An aromatic pocket with a charged rim asks two things of a binder: nonpolar surface to bury in the hollow, and partners for the polar groups it covers on the way in. The target here, a eukaryotic peptidylprolyl isomerase, presented such a site to a 117-residue nanobody.

Target sequence: MIRGHFPVHQRPPVSLPWPHPCVVKTYYSTMGVTIEKITSGDGVNFPKKGDKVTIHYVGTLKADGKKFDSSRDRNEPFETKIGVGKVIRGWDEGVPQLSLGEKARLIITSDYGYGGGGYPPVIPAHADLIFEVELLKIN

Starting nanobody: QLQLVESGGGLVQAGGSMRLSCAASGSIAGSIMGWHRQAPGKQRELVAAIARDLTYYDDSVKGRFTISRDNTKNTVYLQMNSLKVEDTAVYYCARIGPVPQRGYYYWGQGTQVTVSS

The predicted pose of the binder on its target:
């Protein structure tokens, strides 16, 4: 049995045996994006699949903190449909967990980002990404 | 819709200099901009890129080429010094990003640079 990685909000267990080791529930959680809250949102309005979201973001490489892109530098919020594959997977799965007005850090593993191909010249191959995001508007 | 128009190409002798310009139809402030080139029979390759805090150069052009931008004119430049015959290519300007959005590039139509020996 291959041991899976634990979910974002879970510490390694102190151990109880699993009754079904081949169907361990922890392996279906979203392990490619971790969310660190910075400023609470309203706690009630969350984006749904297909919603248009308006977001300010700053993107940095996890390895060295180097900034690769920022909507704040453009003075222009980024708009996209969420949950439908128009953005990297870390955003599609992470942004719906934010409520309106929330500011959070999305810590995204490379497979939920640009993987082994990267996004030349700014994202190297196999790079983990950090996005500080602020959810400004839903629809 | 953003449009990019390259100019400044032409014929130059090896060892010479040339400056390319890329005029954008709208604001490029805060955007990642780049120059690519494509020699006959070869794949298009990144030559240089510029963002607010990032400058990139391919190893084959380091120390010879300089990318710069003028946001008030919405223009990106490529200063090419000490030109070599192998720098002969069509040079394309590009806007890169926003990075979270998949597969998002704008390309210009290109300007020919020919370096003669």
């Amino acid at each position: 049995m291959i041991r899976g990685h634990f979910p974002v909000h879970q510490r390694p267990p102190v151990s109880l045996p699993w009754p079904h080791p081949c169907v361990v529930k922890t392996y279906y959680s979203t392990m490619g994006v971790t969310i660190e809250k910075i400023t609470s949102g309203d706690g009630v309005n969350f984006p749904k699949k297909g919603d248009k979201v308006t977001i300010h973001y700053v993107g940095t490489l996890k390895a060295d903190g180097k900034k690769f892109d920022s909507s704040r530098d453009r003075n222009e919020p980024f708009e996209t449909k969420i949950g439908v594959g128009k953005v990297i997977r870390g955003w599609d799965e992470g942004v719906p967990q934010l409520s309106l007005g929330e500011k959070a850090r999305l810590i995204i593993t490379s497979d939920y980002g640009y993987g082994g191909g990267g996004y030349p010249p700014v994202i190297p191959a196999h790079a983990d990404l950090i996005f500080e995001v602020e959810l400004l508007k839903i629809n | 819709q953003l449009q990019l128009v390259e100019s400044g190409g032409g014929l130059v002798q090896a060892g010479g200099s040339m400056r390319l310009s890329c005029a954008a139809s709208g604001s490029i402030a805060g955007s990642i901009m780049g120059w690519h080139r494509q020699a006959p029979g070869k794949q298009r390759e990144l030559v240089a890129a510029i963002a607010r805090d990032l400058t990139y150069y391919d190893d084959s052009v380091k120390g010879r080429f300089t990318i710069s931008r003028d946001n008030t004119k919405n223009t990106v430049y490529l200063q090419m010094n000490s030109l070599k015959v192998e720098d002969t290519a069509v040079y394309y300007c590009a806007r890169i990003g926003p990075v979270p959005q998949r597969g998002y590039y704008y390309w210009g139509q290109g300007t020919q640079v020919t370096v003669s020996s």

All structures were computed, and every effect on binding was judged from a prediction model's assessment of the interface, with nothing measured. Numbering runs sequentially along each chain, without an antibody scheme.

Target Y57, F78, W91 and F131 lined the pocket, flanked by the charged D73, R74 and E76 and a loop spanning Y119 to I123. The nanobody initially placed P100 of CDR3 in the pocket, while CDR1 and CDR2 leaned on target P121 and V122. Each mutant was built from and compared with the incumbent, the best design so far.

With D53N/G97D/Y105F, the modelled interface deteriorated sharply. Binder D53 in CDR2 had formed a salt bridge with target K67; in CDR3, G97 had grazed target Y119 and Y105 had lacked a stable partner. The mutant could not be placed reliably, so neither the removed charge nor the added one could be singled out.

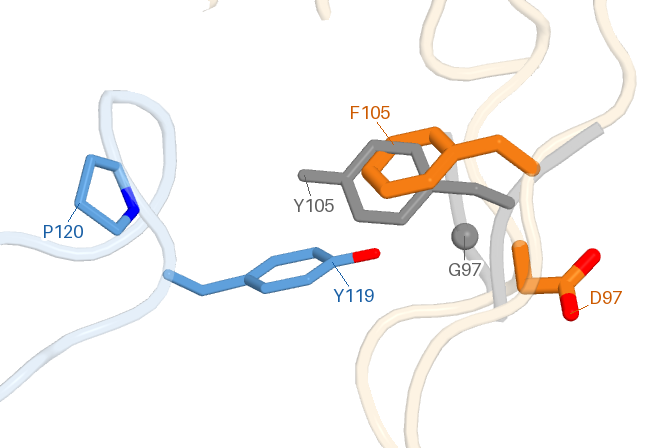
Binder edits Y105F and G97D near target Y119 and P120, with old side chains gray, new ones orange and target residues blue. In every panel, a dashed line is a polar contact in that particular model; a bond that most other predictions lack is treated as absent in the text.

G97M alone underperformed in silico. Glycine's light contact with target Y119 gave way to an uncertain pose. A long methionine may have fitted this part of CDR3 poorly, though no dependable contacts were available to show it.

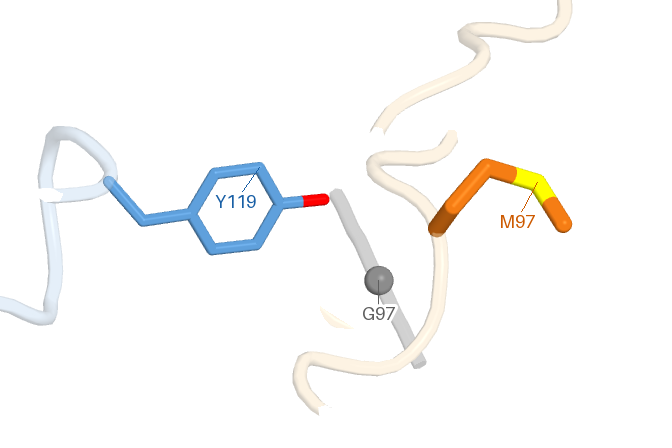
Binder edit G97M beside target Y119.

G30Y, in CDR1, was predicted to improve binding and was carried forward. Glycine had only skimmed target S70, D73 and R74, whereas tyrosine rested against D73 and R74. Binder A51 and L54 also gained packing with target P121. The ring probably helped by covering the carbon portions of the charged side chains.

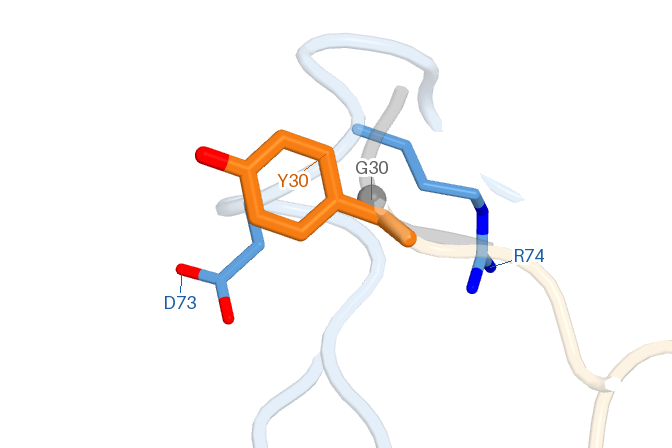
Binder edit G30Y with target D73 and R74.

P100V left the modelled interface about level and was set aside. Valine kept the backbone hydrogen bond with target I88 and the packing against F78, W91 and F131, but lost Y57; binder G97 also lost a backbone bond to target Y119. The pocket seemed to accept either compact nonpolar residue.

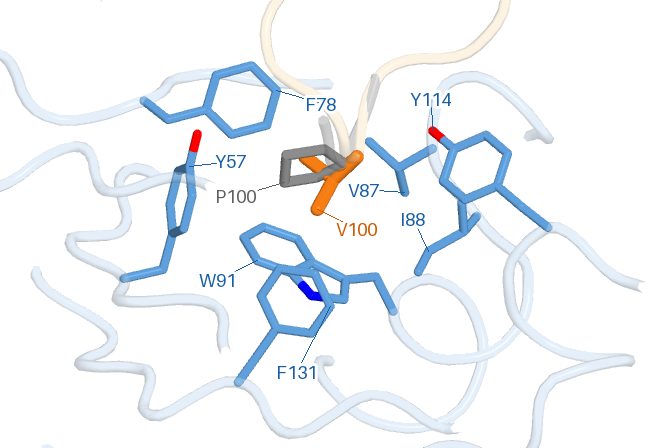
Binder edit P100V among target Y57, F78, I88, W91 and F131.

For G97N/P100V/Q101R, the predicted effect was positive, making this the incumbent. The pose shifted. Binder N97 hydrogen-bonded to target Y57, while binder V100 gave up the deep pocket position, keeping target F78 and bonding through its backbone to Y114. Binder Q101 had lain against target F78, but arginine ran along target G85, K86 and V87, hydrogen-bonding to their backbone at the latter two. Since P100V alone had been neutral, the gain plausibly came from a reseating of CDR3 that needed one or both other edits.

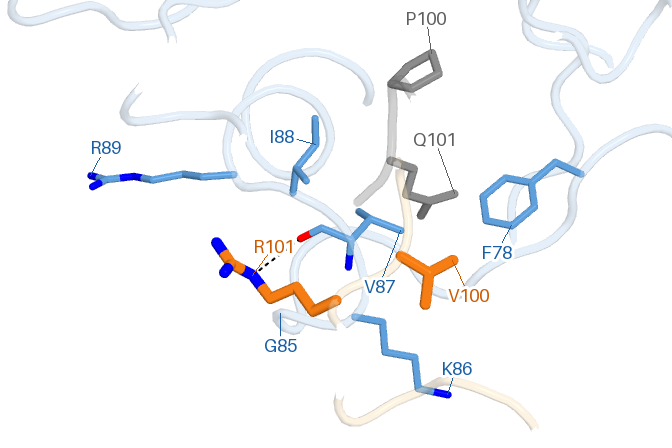
Binder edits P100V and Q101R near target F78 and G85 to R89, with the old binder laid onto the new pose.

P98I made no appreciable difference in silico. Proline had contacted target F68, D69 and I123; isoleucine dropped D69 and added packing with Y114, Y119 and V122, preserving the backbone bond to Y114. Touching more residues brought no advantage, perhaps because proline's rigidity was lost, and proline stayed.

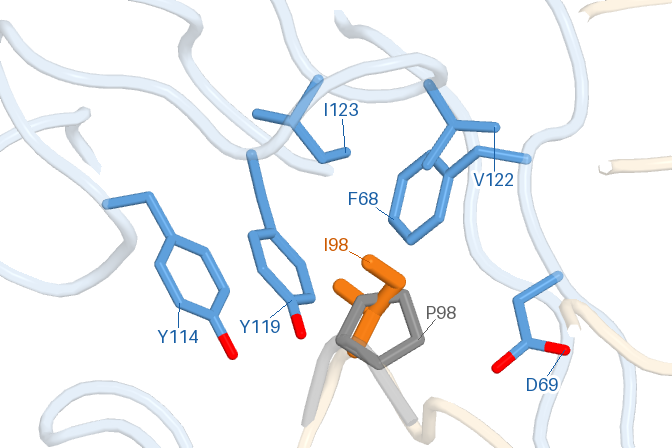
Binder edit P98I with target F68, D69, Y114, Y119, V122 and I123.

The predicted effect of Y104K, farther along CDR3, was neutral. Tyrosine had leaned on target K86, which lysine hardly reached, while binder R102 gained a hydrogen bond to the backbone of target G118. The ring's contact appeared dispensable or easily offset.

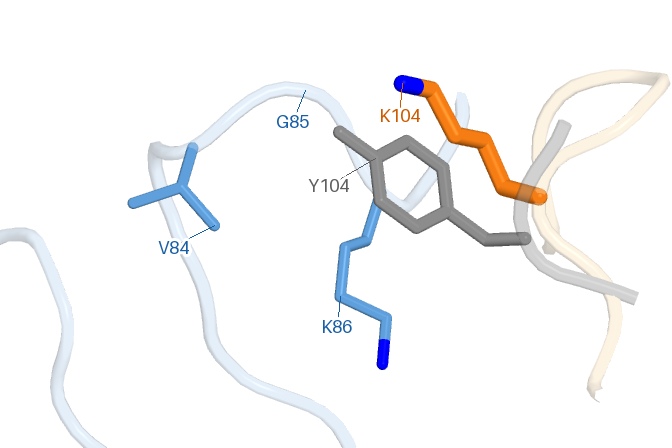
Binder edit Y104K near target V84, G85 and K86.

Y104F performed on a par with the incumbent in silico, so tyrosine remained. Phenylalanine preserved the packing against target K86, suggesting that the hydroxyl contributed little.

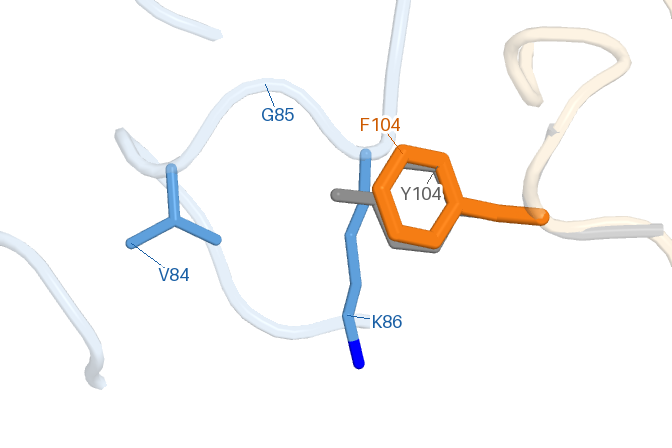
Binder edit Y104F beside target V84, G85 and K86.

I96E outperformed the incumbent in silico and replaced it. Isoleucine had simply packed against target Y119; glutamate maintained that contact and added a hydrogen bond. Binder N97 gained a backbone bond to the same tyrosine, and binder P98 traded target I123 for it. Glutamate offers both methylene groups for a ring and an acceptor for a hydroxyl, which likely suited this partner.

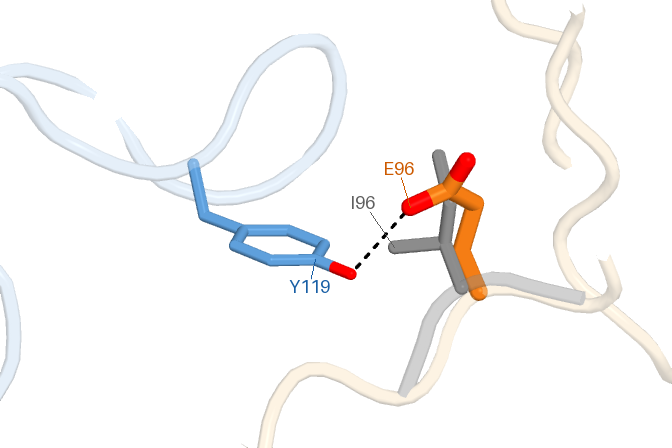
Binder edit I96E with target Y119.

I32T/T55Q/Y104I was predicted to impair binding severely. In CDR1, threonine lost isoleucine's close fit against target V122, while CDR2 position 55 stayed at the fringe of target P121. Binder residues 104 and 101 both stopped packing against target K86, and binder Y105 lost a hydrogen bond to target Y119. Given the earlier tolerance at 104, I32T was a reasonable suspect, though it was never tested alone.

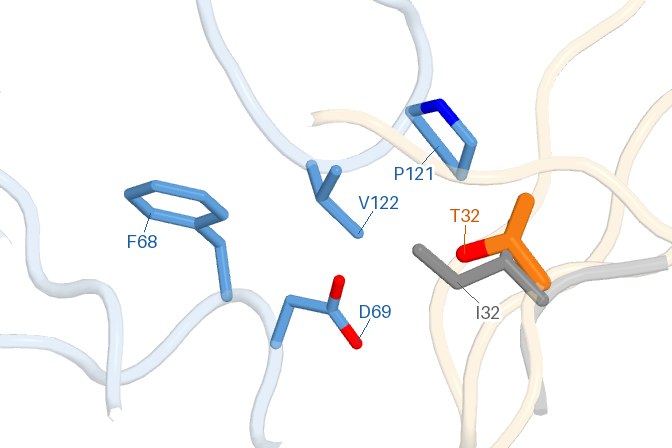
Binder edit I32T near target F68, D69, P121 and V122.

After R102T/Y104P/Y105D, the modelled interface improved, and all three edits were kept. Binder position 102 had no lasting contact before or after. Proline gave up target K86 and only brushed Y119, and aspartate abandoned the packing and hydrogen bond to target Y119. The contacts did not explain the gain.

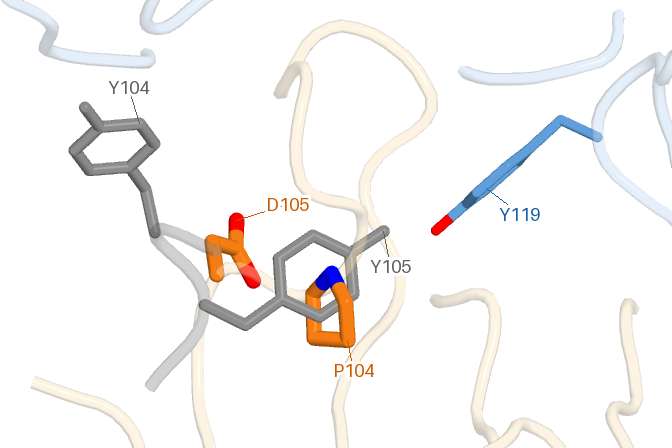
Binder edits Y104P and Y105D near target Y119, with the old binder superimposed on the new pose.

R95Q/N97S/V99I had a negative predicted effect. Glutamine removed a positive charge close to target R74 but also sacrificed a salt bridge with E76, and the shorter serine lost the hydrogen bond to target Y57. Binder V99 was by now the pocket residue, touching target Y57, F78, V87, W91 and F131, and isoleucine retained all of these. The lost polar contacts therefore seemed the likelier cause.

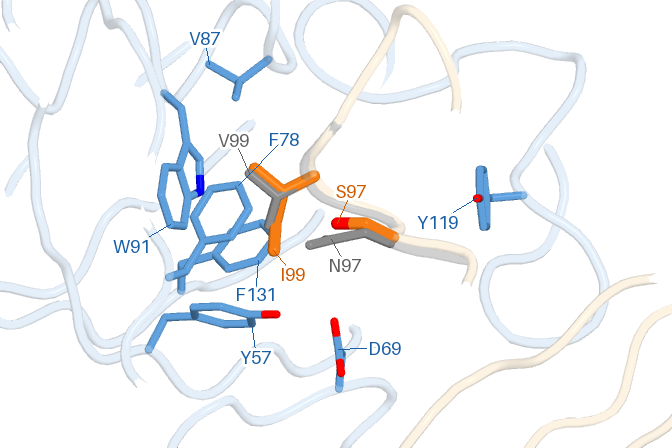
Binder edits V99I and N97S among target Y57, F78, W91, Y119 and F131.

L54D/E96Y/V99T underperformed by a wide margin in silico. In CDR2, aspartate gained a salt bridge with target K66 but lost leucine's contact with V122. Tyrosine lay against target Y119 without glutamate's hydrogen bond. Threonine, although valine-sized, lost target Y57, V87 and F131. Burying its hydroxyl among aromatic rings may have been costly, but any of the three edits could have contributed.

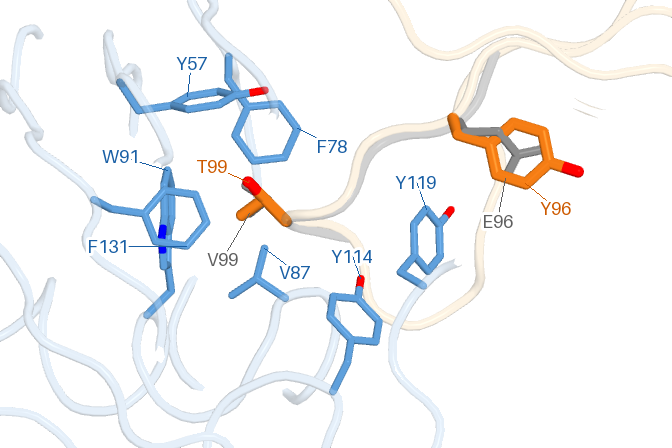
Binder edits V99T and E96Y with target Y57, F78, W91, Y119 and F131.

A51V/N97Y/V100W was predicted to impair binding. Binder position 51 remained marginal to target P121 and V122. Tyrosine exchanged the hydrogen bond to target Y57 for packing against R74 and F78, and tryptophan kept target F78 but lost the backbone bond to Y114. Binder Y30, I32 and E96 lost contacts too, suggesting that the added bulk disturbed the wider fit.

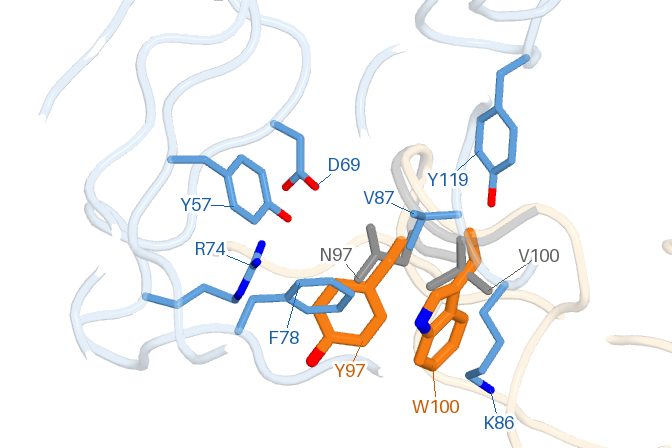
Binder edits N97Y and V100W near target Y57, R74 and F78.

The predicted effect of E96Y/N97G/P104K was strongly negative. Binder positions 96 and 97 lost their hydrogen bonds to target Y119 and Y57, and lysine found no steady partner where proline had grazed Y119. The pose shifted, breaking the salt bridge from binder R95 to target E76. This fitted the idea that E96 and N97 helped position CDR3, without separating their roles.

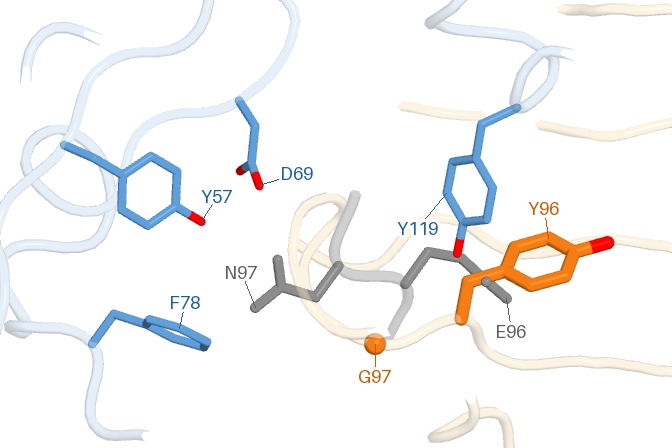
Binder edits N97G and E96Y with target Y57, D69, F78 and Y119.

With V99L/R101E/G103L, the modelled interface deteriorated greatly. Leucine at 99 still occupied the pocket, while leucine at 103 lost glycine's faint contact with target Y119. Glutamate relinquished arginine's backbone bond with target K86 and its packing against V87. Binder P98 also let go of target F68, and binder V100 lost its bond to target Y114. Filling the pocket apparently did not suffice once the neighboring contacts loosened.

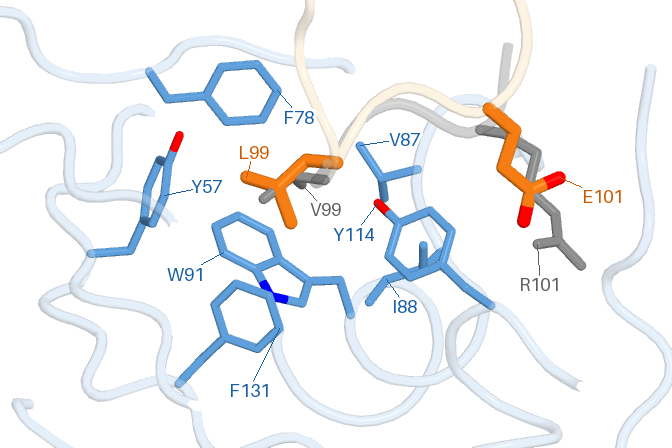
Binder edits V99L and R101E among target Y57, F78, V87, I88 and W91.

The best design overall carried G30Y/I96E/G97N/P100V/Q101R/R102T/Y104P/Y105D. It far outperformed the starting nanobody in silico, with a confidently predicted interface.

Final nanobody: QLQLVESGGGLVQAGGSMRLSCAASGSIAYSIMGWHRQAPGKQRELVAAIARDLTYYDDSVKGRFTISRDNTKNTVYLQMNSLKVEDTAVYYCARENPVVRTGPDYWGQGTQVTVSS

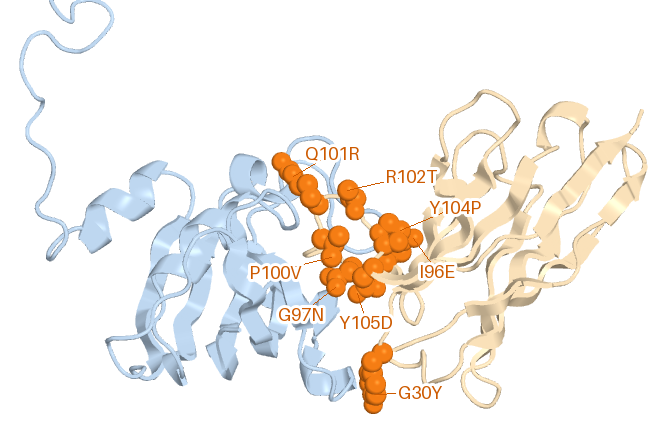
The whole final complex, with the target pale blue, the binder pale orange and side chains that differ from the start as orange spheres.

For this target, the predictions favored a compact nonpolar side chain in the aromatic pocket, supplied by binder V99 with its backbone bonded to target I88. Around it, binder P98 and V100 combined modest packing with backbone bonds to target Y114, and binder R101 followed target K86 and V87. At the rim they favored polar partners: binder E96 for target Y119, binder N97 for target Y57 and binder R95 for target E76. Farther out, they favored an aromatic binder Y30 against target D73, with hydrophobic binder I32, L54 and Y56 covering target P120 to V122.

Only the gains from Y30 and E96 were isolated by single edits, so the other preferences were less certain. Binder positions 102, 104 and 105 needed no firm target contact. The predictions went against mutants that made binder positions 32, 54 or 99 polar, put bulky residues at 97 or 100, reversed the charge at 101, or surrendered the hydrogen bonds made by E96 and N97.